User: What surface does this nanobody cover on peptidyl-prolyl cis-trans isomerase C?

Target: MALAQARHILVSSEEQCIALKNEIEAGTDFGSAAKQHSSCPSGAQGGDLGEFGPGMMVPAFDKVVFSAPVGEVQGPVKTQFGYHLLEVTKRND

Starting nanobody: QLQLVESGGGLVQAGGSMRLSCAASRNIRNLIMGWHRQAPGKQRELVAKILDDTTDYADSVKGRFTISRDNTKNTVYLQMNSLKVEDTAVYYCAARALLGSRRYWGQGTQVTVSS

Predicted complex (target, then binder):
């Protein structure tokens, strides 16, 4: 049974999401960006979602978390909540 | 997966107090945790929920019940004060991931309030 840890940033527009991804790839701290920009309550904790298994998150998010390389920022990922940047911080398969 | 185990239920006289506990098999820090109850012949209803320090309560229990959490013990509590016969129900612990669609349930614990 796979388990993952991840962090994310939720914003309302794809354009904002792309711009923010570019800032993070250029050196902006992901956790600081989450605190400043994320509309999700997890933003106060740097976007940290803790540990979870497959199926706990909505499908589009879940698919990326359990396929993407650890440590790489992914996104925009569209869900019913808006647009996400996400980073798998740990995964054991 | 995520397992939830309630404890602390039983028989209590009206006007009394009782604390329910819900132990989770994994870290609860980023989960929406809650208590629901189901009285005989009624539908299950939300009693209280908590995410971080934010709490929400059903109108019928405001001022009498307090939900709290201890992340170091992966445990959620429901402190029930000024109990009424109407509070008699099976109480269920529930959890949902912040970005999740699945709700996980405990087995339930009976609370019986006698007059």
């Amino acid at each position: 049974m796979a388990l993952a840890q991840a962090r994310h940033i939720l914003v309302s527009s794809e354009e904002q999401c792309i711009a923010l991804k570019n800032e993070i790839e250029a050196g902006t701290d992901f956790g600081s960006a989450a605190k400043q920009h994320s509309s999700c309550p997890s933003g106060a904790q740097g976007g940290d979602l803790g540990e979870f298994g497959p199926g706990m998150m909505v499908p589009a998010f879940d698919k990326v978390v359990f396929s993407a390389p650890v440590g790489e920022v992914q996104g925009p990922v569209k869900t019913q909540f808006g647009y996400h940047l996400l980073e798998v911080t740990k995964r054991n398969d | 997966q995520l397992q939830l185990v309630e404890s602390g239920g039983g028989l209590v006289q009206a006007g009394g107090s009782m604390r329910l506990s819900c132990a989770a098999s994994r870290n609860i820090r980023n989960l929406i945790m809650g208590w629901h109850r189901q009285a005989p012949g009624k539908q299950r209803e939300l009693v209280a929920k908590i995410l971080d320090d934010t709490t929400d309560y059903a109108d019928s229990v405001k001022g009498r019940f307090t939900i709290s959490r201890d992340n170091t013990k992966n445990t959620v509590y429901l402190q029930m004060n000024s109990l009424k016969v109407e509070d008699t129900a099976v109480y269920y612990c529930a959890a949902r991931a912040l970005l999740g669609s699945r709700r996980y349930w405990g087995q339930g614990t009976q609370v019986t309030v006698s007059s």

Model: It covers a largely hydrophobic pocket lined by target Leu49, Met57, Phe61, Phe81 and His84, with Pro41 and Met56 on the flanks. Every structure and outcome here comes from prediction, not measurement. Numbering is sequential along each chain, with no antibody scheme.

User: In CDR3, Leu99 fills that pocket, touches target His8 and hydrogen-bonds backbone to backbone with target Val58, while Arg103 has no lasting contact. Does L99I+R103D make a better binder?

Model: No, it's predicted to be about the same, so the start remains the running best. Ile99 keeps every partner but Met57, suggesting that the pocket tolerates a differently branched aliphatic side chain.

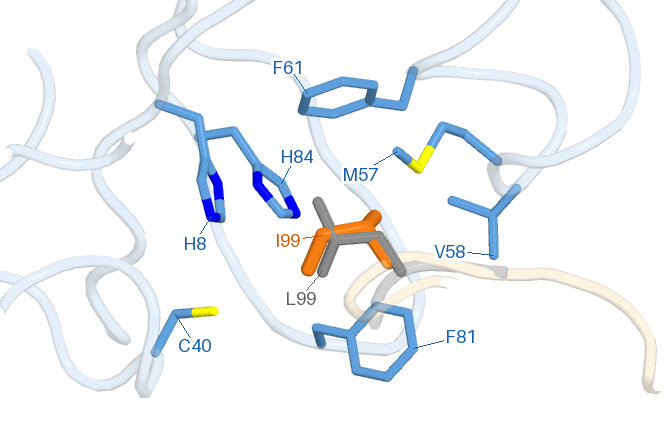
L99I, old side chain gray and new orange, with target residues including His8, Met57 and Phe61 in blue. In every panel, a dashed line is a polar contact in that particular model; the description keeps to bonds found in a majority of the models.

User: Tyr104 in CDR3 rests against target Met56. Choose one label for Y104W: beneficial, detrimental, or neutral.

Model: Strongly detrimental, by prediction. No reliable binding pose emerges, perhaps because the larger ring fits poorly beside the methionine.

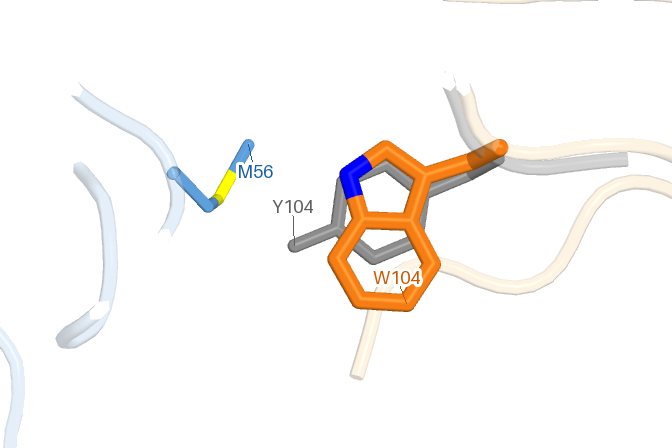
Y104W beside target Met56.

User: Leu51 in CDR2 touches target Pro41, and binder Tyr104 touches target Met56. Does L51Q+Y104V improve binding?

Model: No, it makes predicted binding worse, and the nanobody's placement becomes uncertain. Either a polar amide or a shorter side chain could weaken packing on the flanks.

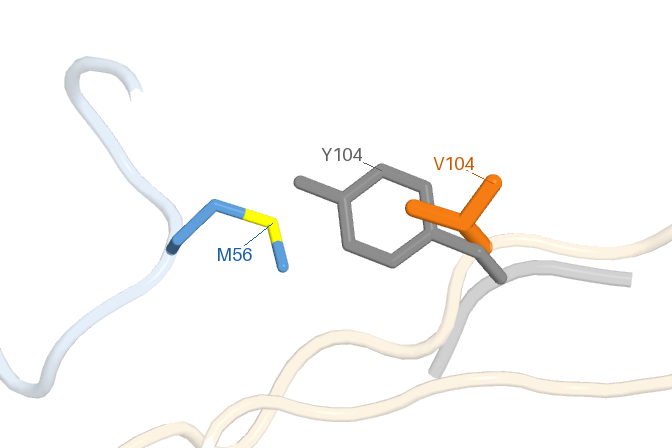
Y104V beside target Met56.

User: Binder Leu99 occupies the pocket, while Ser101 in CDR3 grazes target Met56 and Val58. Does L99V+S101D make a better binder?

Model: Yes, it's predicted to, and this mutant becomes the running best. Val99 loses target His8 but keeps its other contacts. Asp101 lies against target Val58 and hydrogen-bonds to target Gln80, whose amide suits a carboxylate. That bond may help, but neither substitution is tested alone.

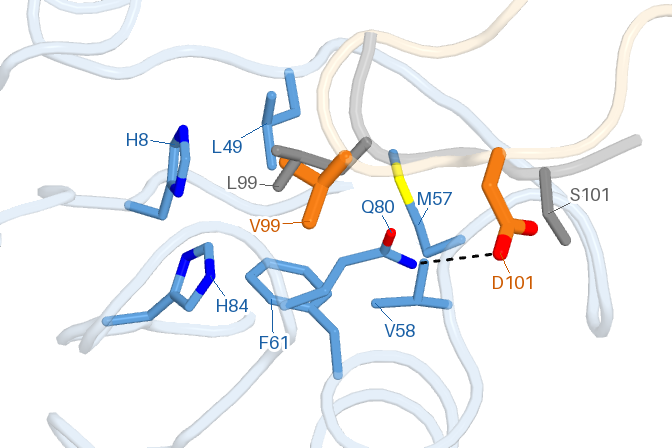
L99V+S101D with target residues including Leu49, Val58 and Gln80.

User: Asn30 in CDR1 contacts target Leu49, and binder Tyr104 now only brushes target Gly55 and Met56. Is N30Q+Y104G beneficial, detrimental, or neutral?

Model: Highly detrimental in the prediction, with no dependable complex. The longer amide may fit badly, or glycine may loosen CDR3.

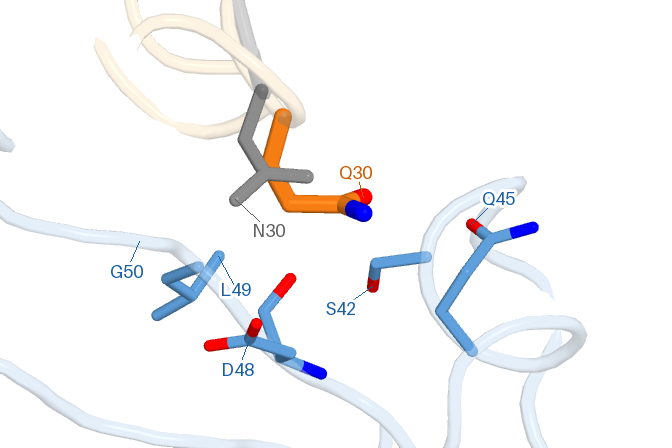
N30Q near target Asp48, Leu49 and Gly50.

User: Leu98 in CDR3 meets target Cys40, Ser42 and Leu49, while binder Asp101 engages target Val58 and Gln80. Does L98I+D101G improve binding?

Model: No, computed binding is far worse, and the pose is unresolved. Glycine cannot supply the side-chain hydrogen bond, and isoleucine branches nearer the backbone; either could matter.

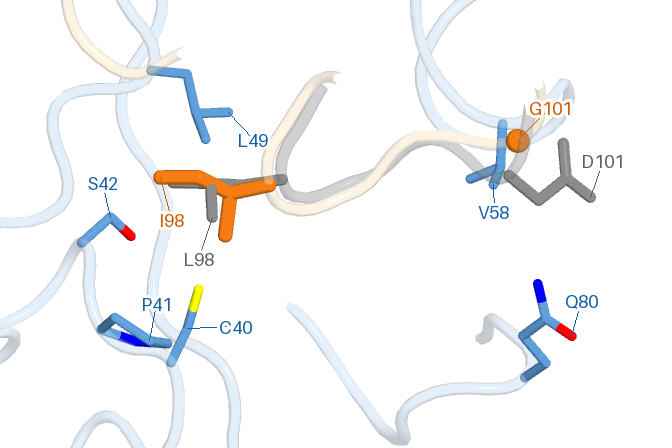
L98I+D101G with target residues including Cys40, Leu49 and Gln80.

User: Binder Leu98 has those same partners, and Gly100 in CDR3 skims target Met56, Met57, Val58 and Phe81. Does L98N+G100L make a better binder?

Model: No, a much worse one is predicted, without a convincing pose. Asparagine may sacrifice hydrophobic packing, while leucine may crowd the loop tip.

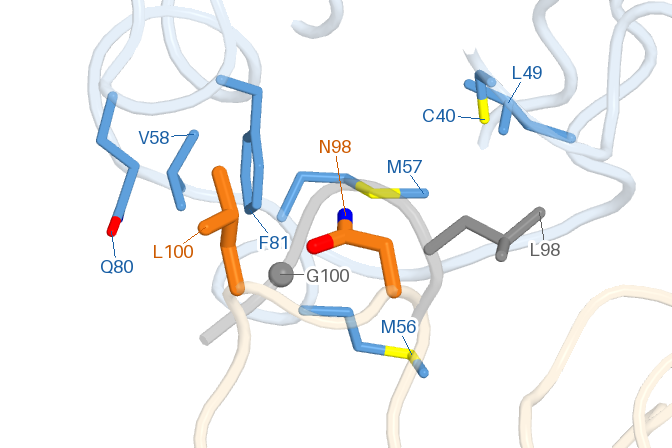
L98N+G100L laid onto the earlier design's pose, near target Cys40, Leu49 and Met57.

User: Binder Arg103 still has no regular partner on the target. Which label fits R103E: beneficial, detrimental, or neutral?

Model: Severely detrimental, as modelled, with no trustworthy placement. The contacts don't explain this, and the earlier mutant containing R103D tolerates a negative charge here.

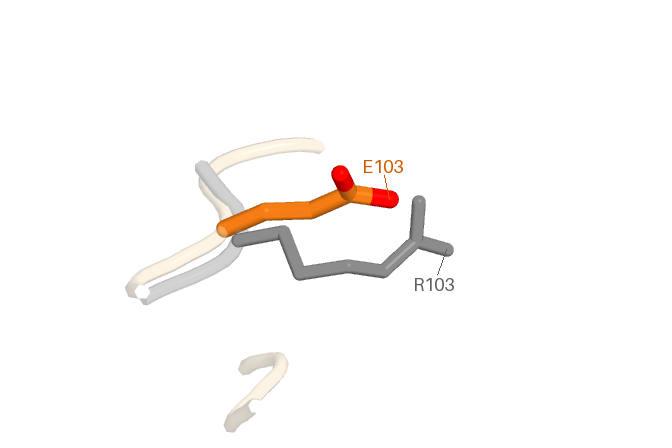
R103E, with no target residue close enough to draw.

User: Binder Val99 sits in the pocket, and Arg102 in CDR3 just reaches target Gly55. Does V99I+R102Y improve binding?

Model: No, predicted binding is far worse, and no clear pose forms. Since isoleucine is tolerated in the starting background, R102Y is the likelier cause, though it isn't isolated.

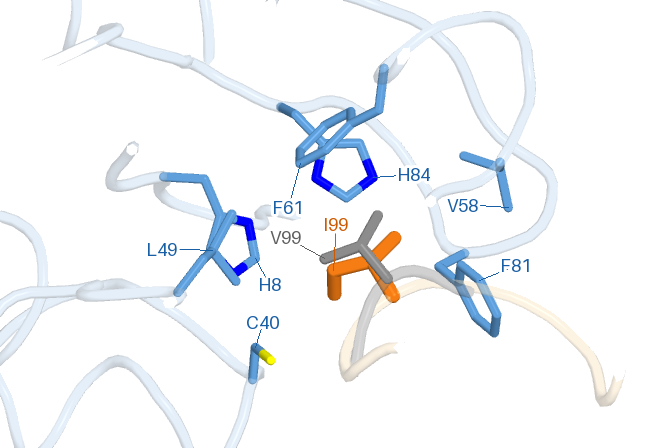
V99I among target residues including His8, Phe61 and Phe81.

User: Ala97 in CDR3 lies against target Met57, and binder Tyr104 brushes target Gly55 and Met56. Does A97Y+Y104D make a better binder?

Model: No, a far worse one is expected, with its position uncertain. Tyrosine may overfill alanine's space, and aspartate probably suits a methionine surface poorly.

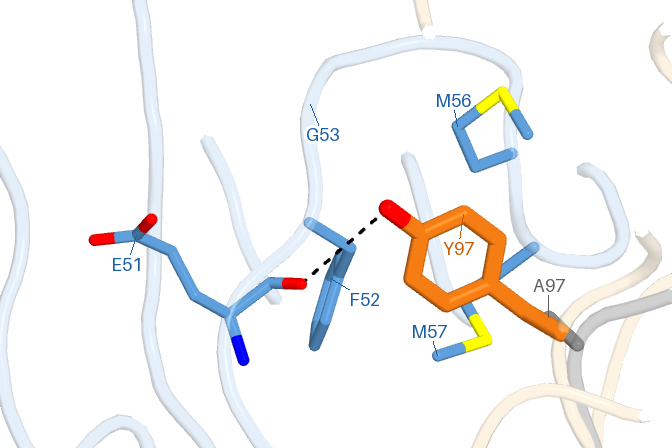
A97Y near target Phe52, Met56 and Met57.

User: Binder Asp101 touches target Val58 and bonds to target Gln80. Is D101Y beneficial, detrimental, or neutral?

Model: Very detrimental, the prediction says, with no settled pose. Losing the carboxylate's hydrogen bond, adding a bulky ring, or both could account for it.

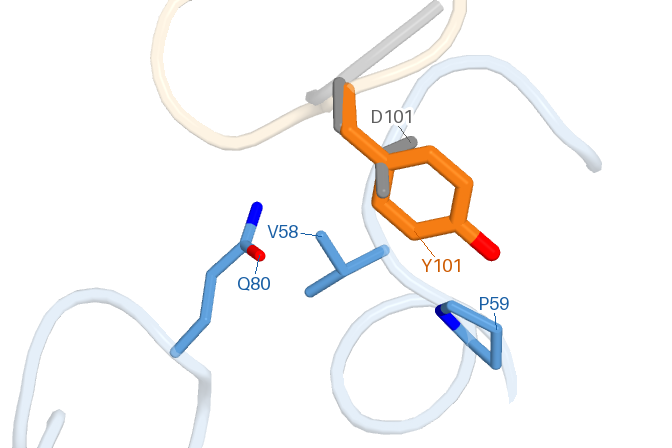
D101Y beside target Val58, Pro59 and Gln80.

User: Asp52 in CDR2 makes only glancing contact with target Gln45. Does D52Y improve binding?

Model: Yes, predicted binding improves greatly, and D52Y joins L99V+S101D in the running best. Tyr52 covers Pro41, Ser42 and Gln45 on a target helix, and binder Asn30 hydrogen-bonds to the backbone of target Asp48. Aromatic rings pack well against proline, which plausibly explains the gain.

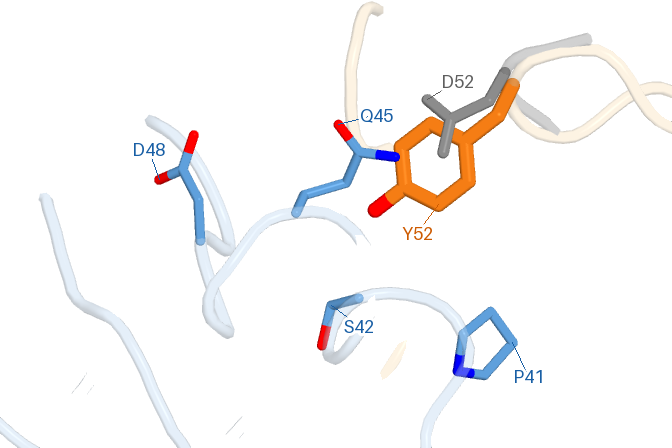
D52Y beside target Pro41, Ser42 and Gln45.

User: Arg26 in CDR1 grazes target Leu3 and Gly53, and binder Val99 occupies the pocket. Does R26I+V99I make a better binder?

Model: No, it's computed to be little different, so neither substitution is kept. Ile26 meets target Glu51 and Met56, Ile99 adds target His8, and binder Asn27 gains a backbone hydrogen bond with target Glu51. The extra contacts apparently bring no net benefit.

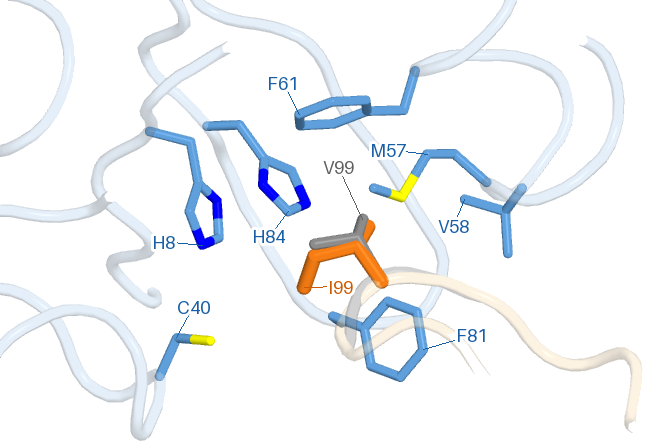
V99I with target residues including His8, Met57 and His84.

User: Binder Gly100 lightly touches target Met56, Met57, Val58 and Phe81. Choose one label for G100E: beneficial, detrimental, or neutral.

Model: Strongly detrimental in the model, leaving no credible pose. Together with the mutant containing G100L, this suggests that the turn needs glycine's small size or backbone freedom.

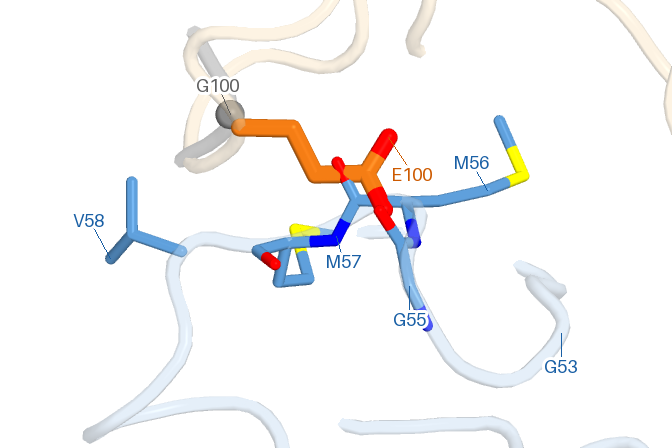
G100E laid onto the earlier design's pose, near target Met56, Met57 and Val58.

User: Binder Tyr52 covers target Pro41, Ser42 and Gln45, and binder Tyr104 rests on target Met56. Does Y52F+Y104M improve binding?

Model: No, it makes predicted binding worse. Both new residues keep the same partners, so contacts alone don't explain it. The hydroxyl at 52 or the ring at 104 may matter.

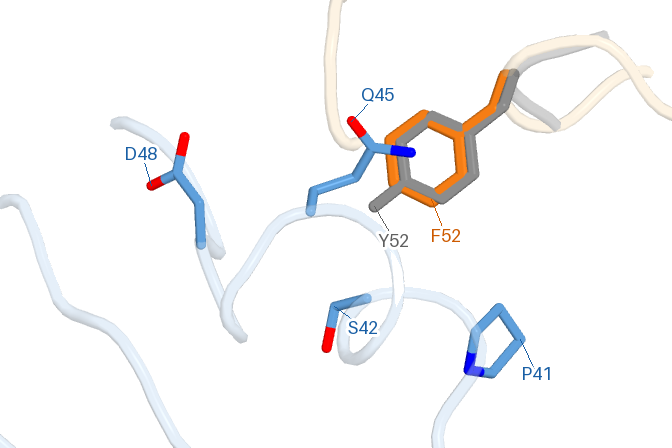
Y52F beside target Pro41, Ser42 and Gln45.

User: Leu31 in CDR1 skims target Met56, while binder Tyr52 lies along the target helix. Does L31I+Y52G make a better binder?

Model: No, a much worse one, by prediction. Ile31 still skims the methionine, but Gly52 holds no lasting contact, making the missing ring the likelier cause.

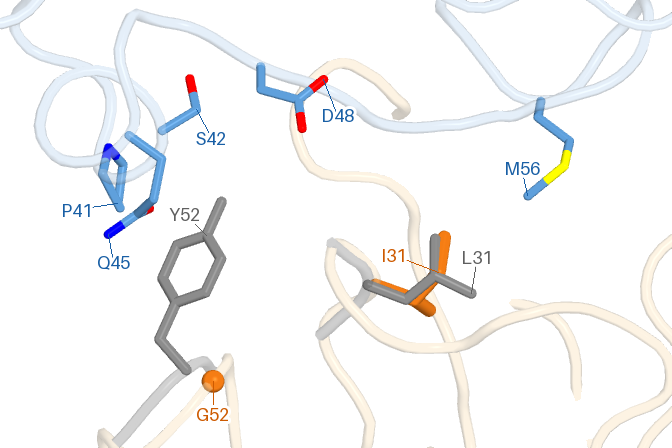
L31I+Y52G with target residues including Pro41, Gln45 and Met56.

User: Again starting from binder Tyr52 against that helix, is Y52I beneficial, detrimental, or neutral?

Model: Highly detrimental, as computed. Ile52 only grazes target Gln45, suggesting that hydrophobicity cannot replace a ring's reach and flat face.

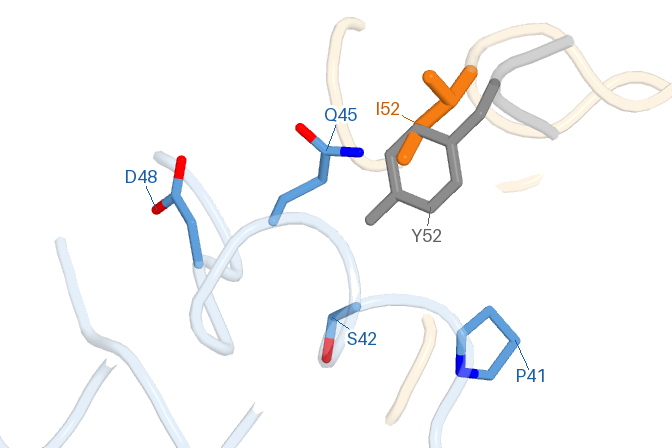
Y52I near target Pro41, Ser42 and Gln45.

User: Which design is best overall, and what does this target want?

Model: D52Y+L99V+S101D ranks far above the start, with a confidently predicted interface.

Its sequence: QLQLVESGGGLVQAGGSMRLSCAASRNIRNLIMGWHRQAPGKQRELVAKILYDTTDYADSVKGRFTISRDNTKNTVYLQMNSLKVEDTAVYYCAARALVGDRRYWGQGTQVTVSS

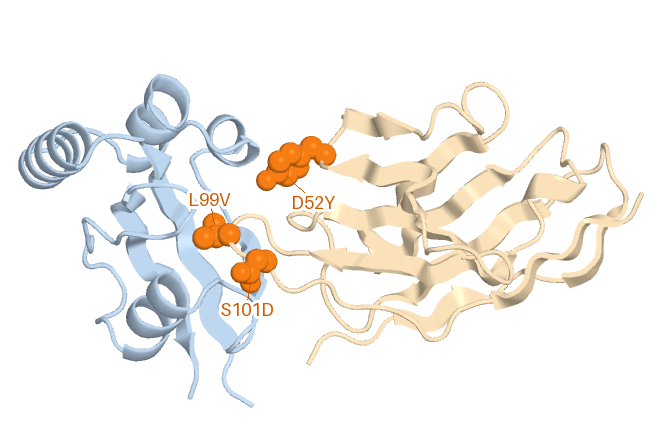
The whole complex, target pale blue and binder pale orange, with side chains that differ from the start as orange spheres.

The predictions favor an aliphatic residue at binder position 99, filling the pocket while its backbone bonds to target Val58; valine, leucine and isoleucine all fit. Around it, they favor the binder's small Ala97, hydrophobic Leu98 and flexible Gly100, with Asp101 bonding to target Gln80. The evidence for 97 and 98 comes only from paired substitutions.

On the flanks, they favor tyrosine at binder 52 against the target's Pro41 helix and tyrosine at binder 104 against target Met56. In CDR1, Arg29 forms a salt bridge with target Asp48, and binder Asn30 bonds to the nearby target backbone.

They argue against losing the binder's ring at 52, adding a side chain at 100, or placing tyrosine at 101, glutamate at 103 or tryptophan at 104.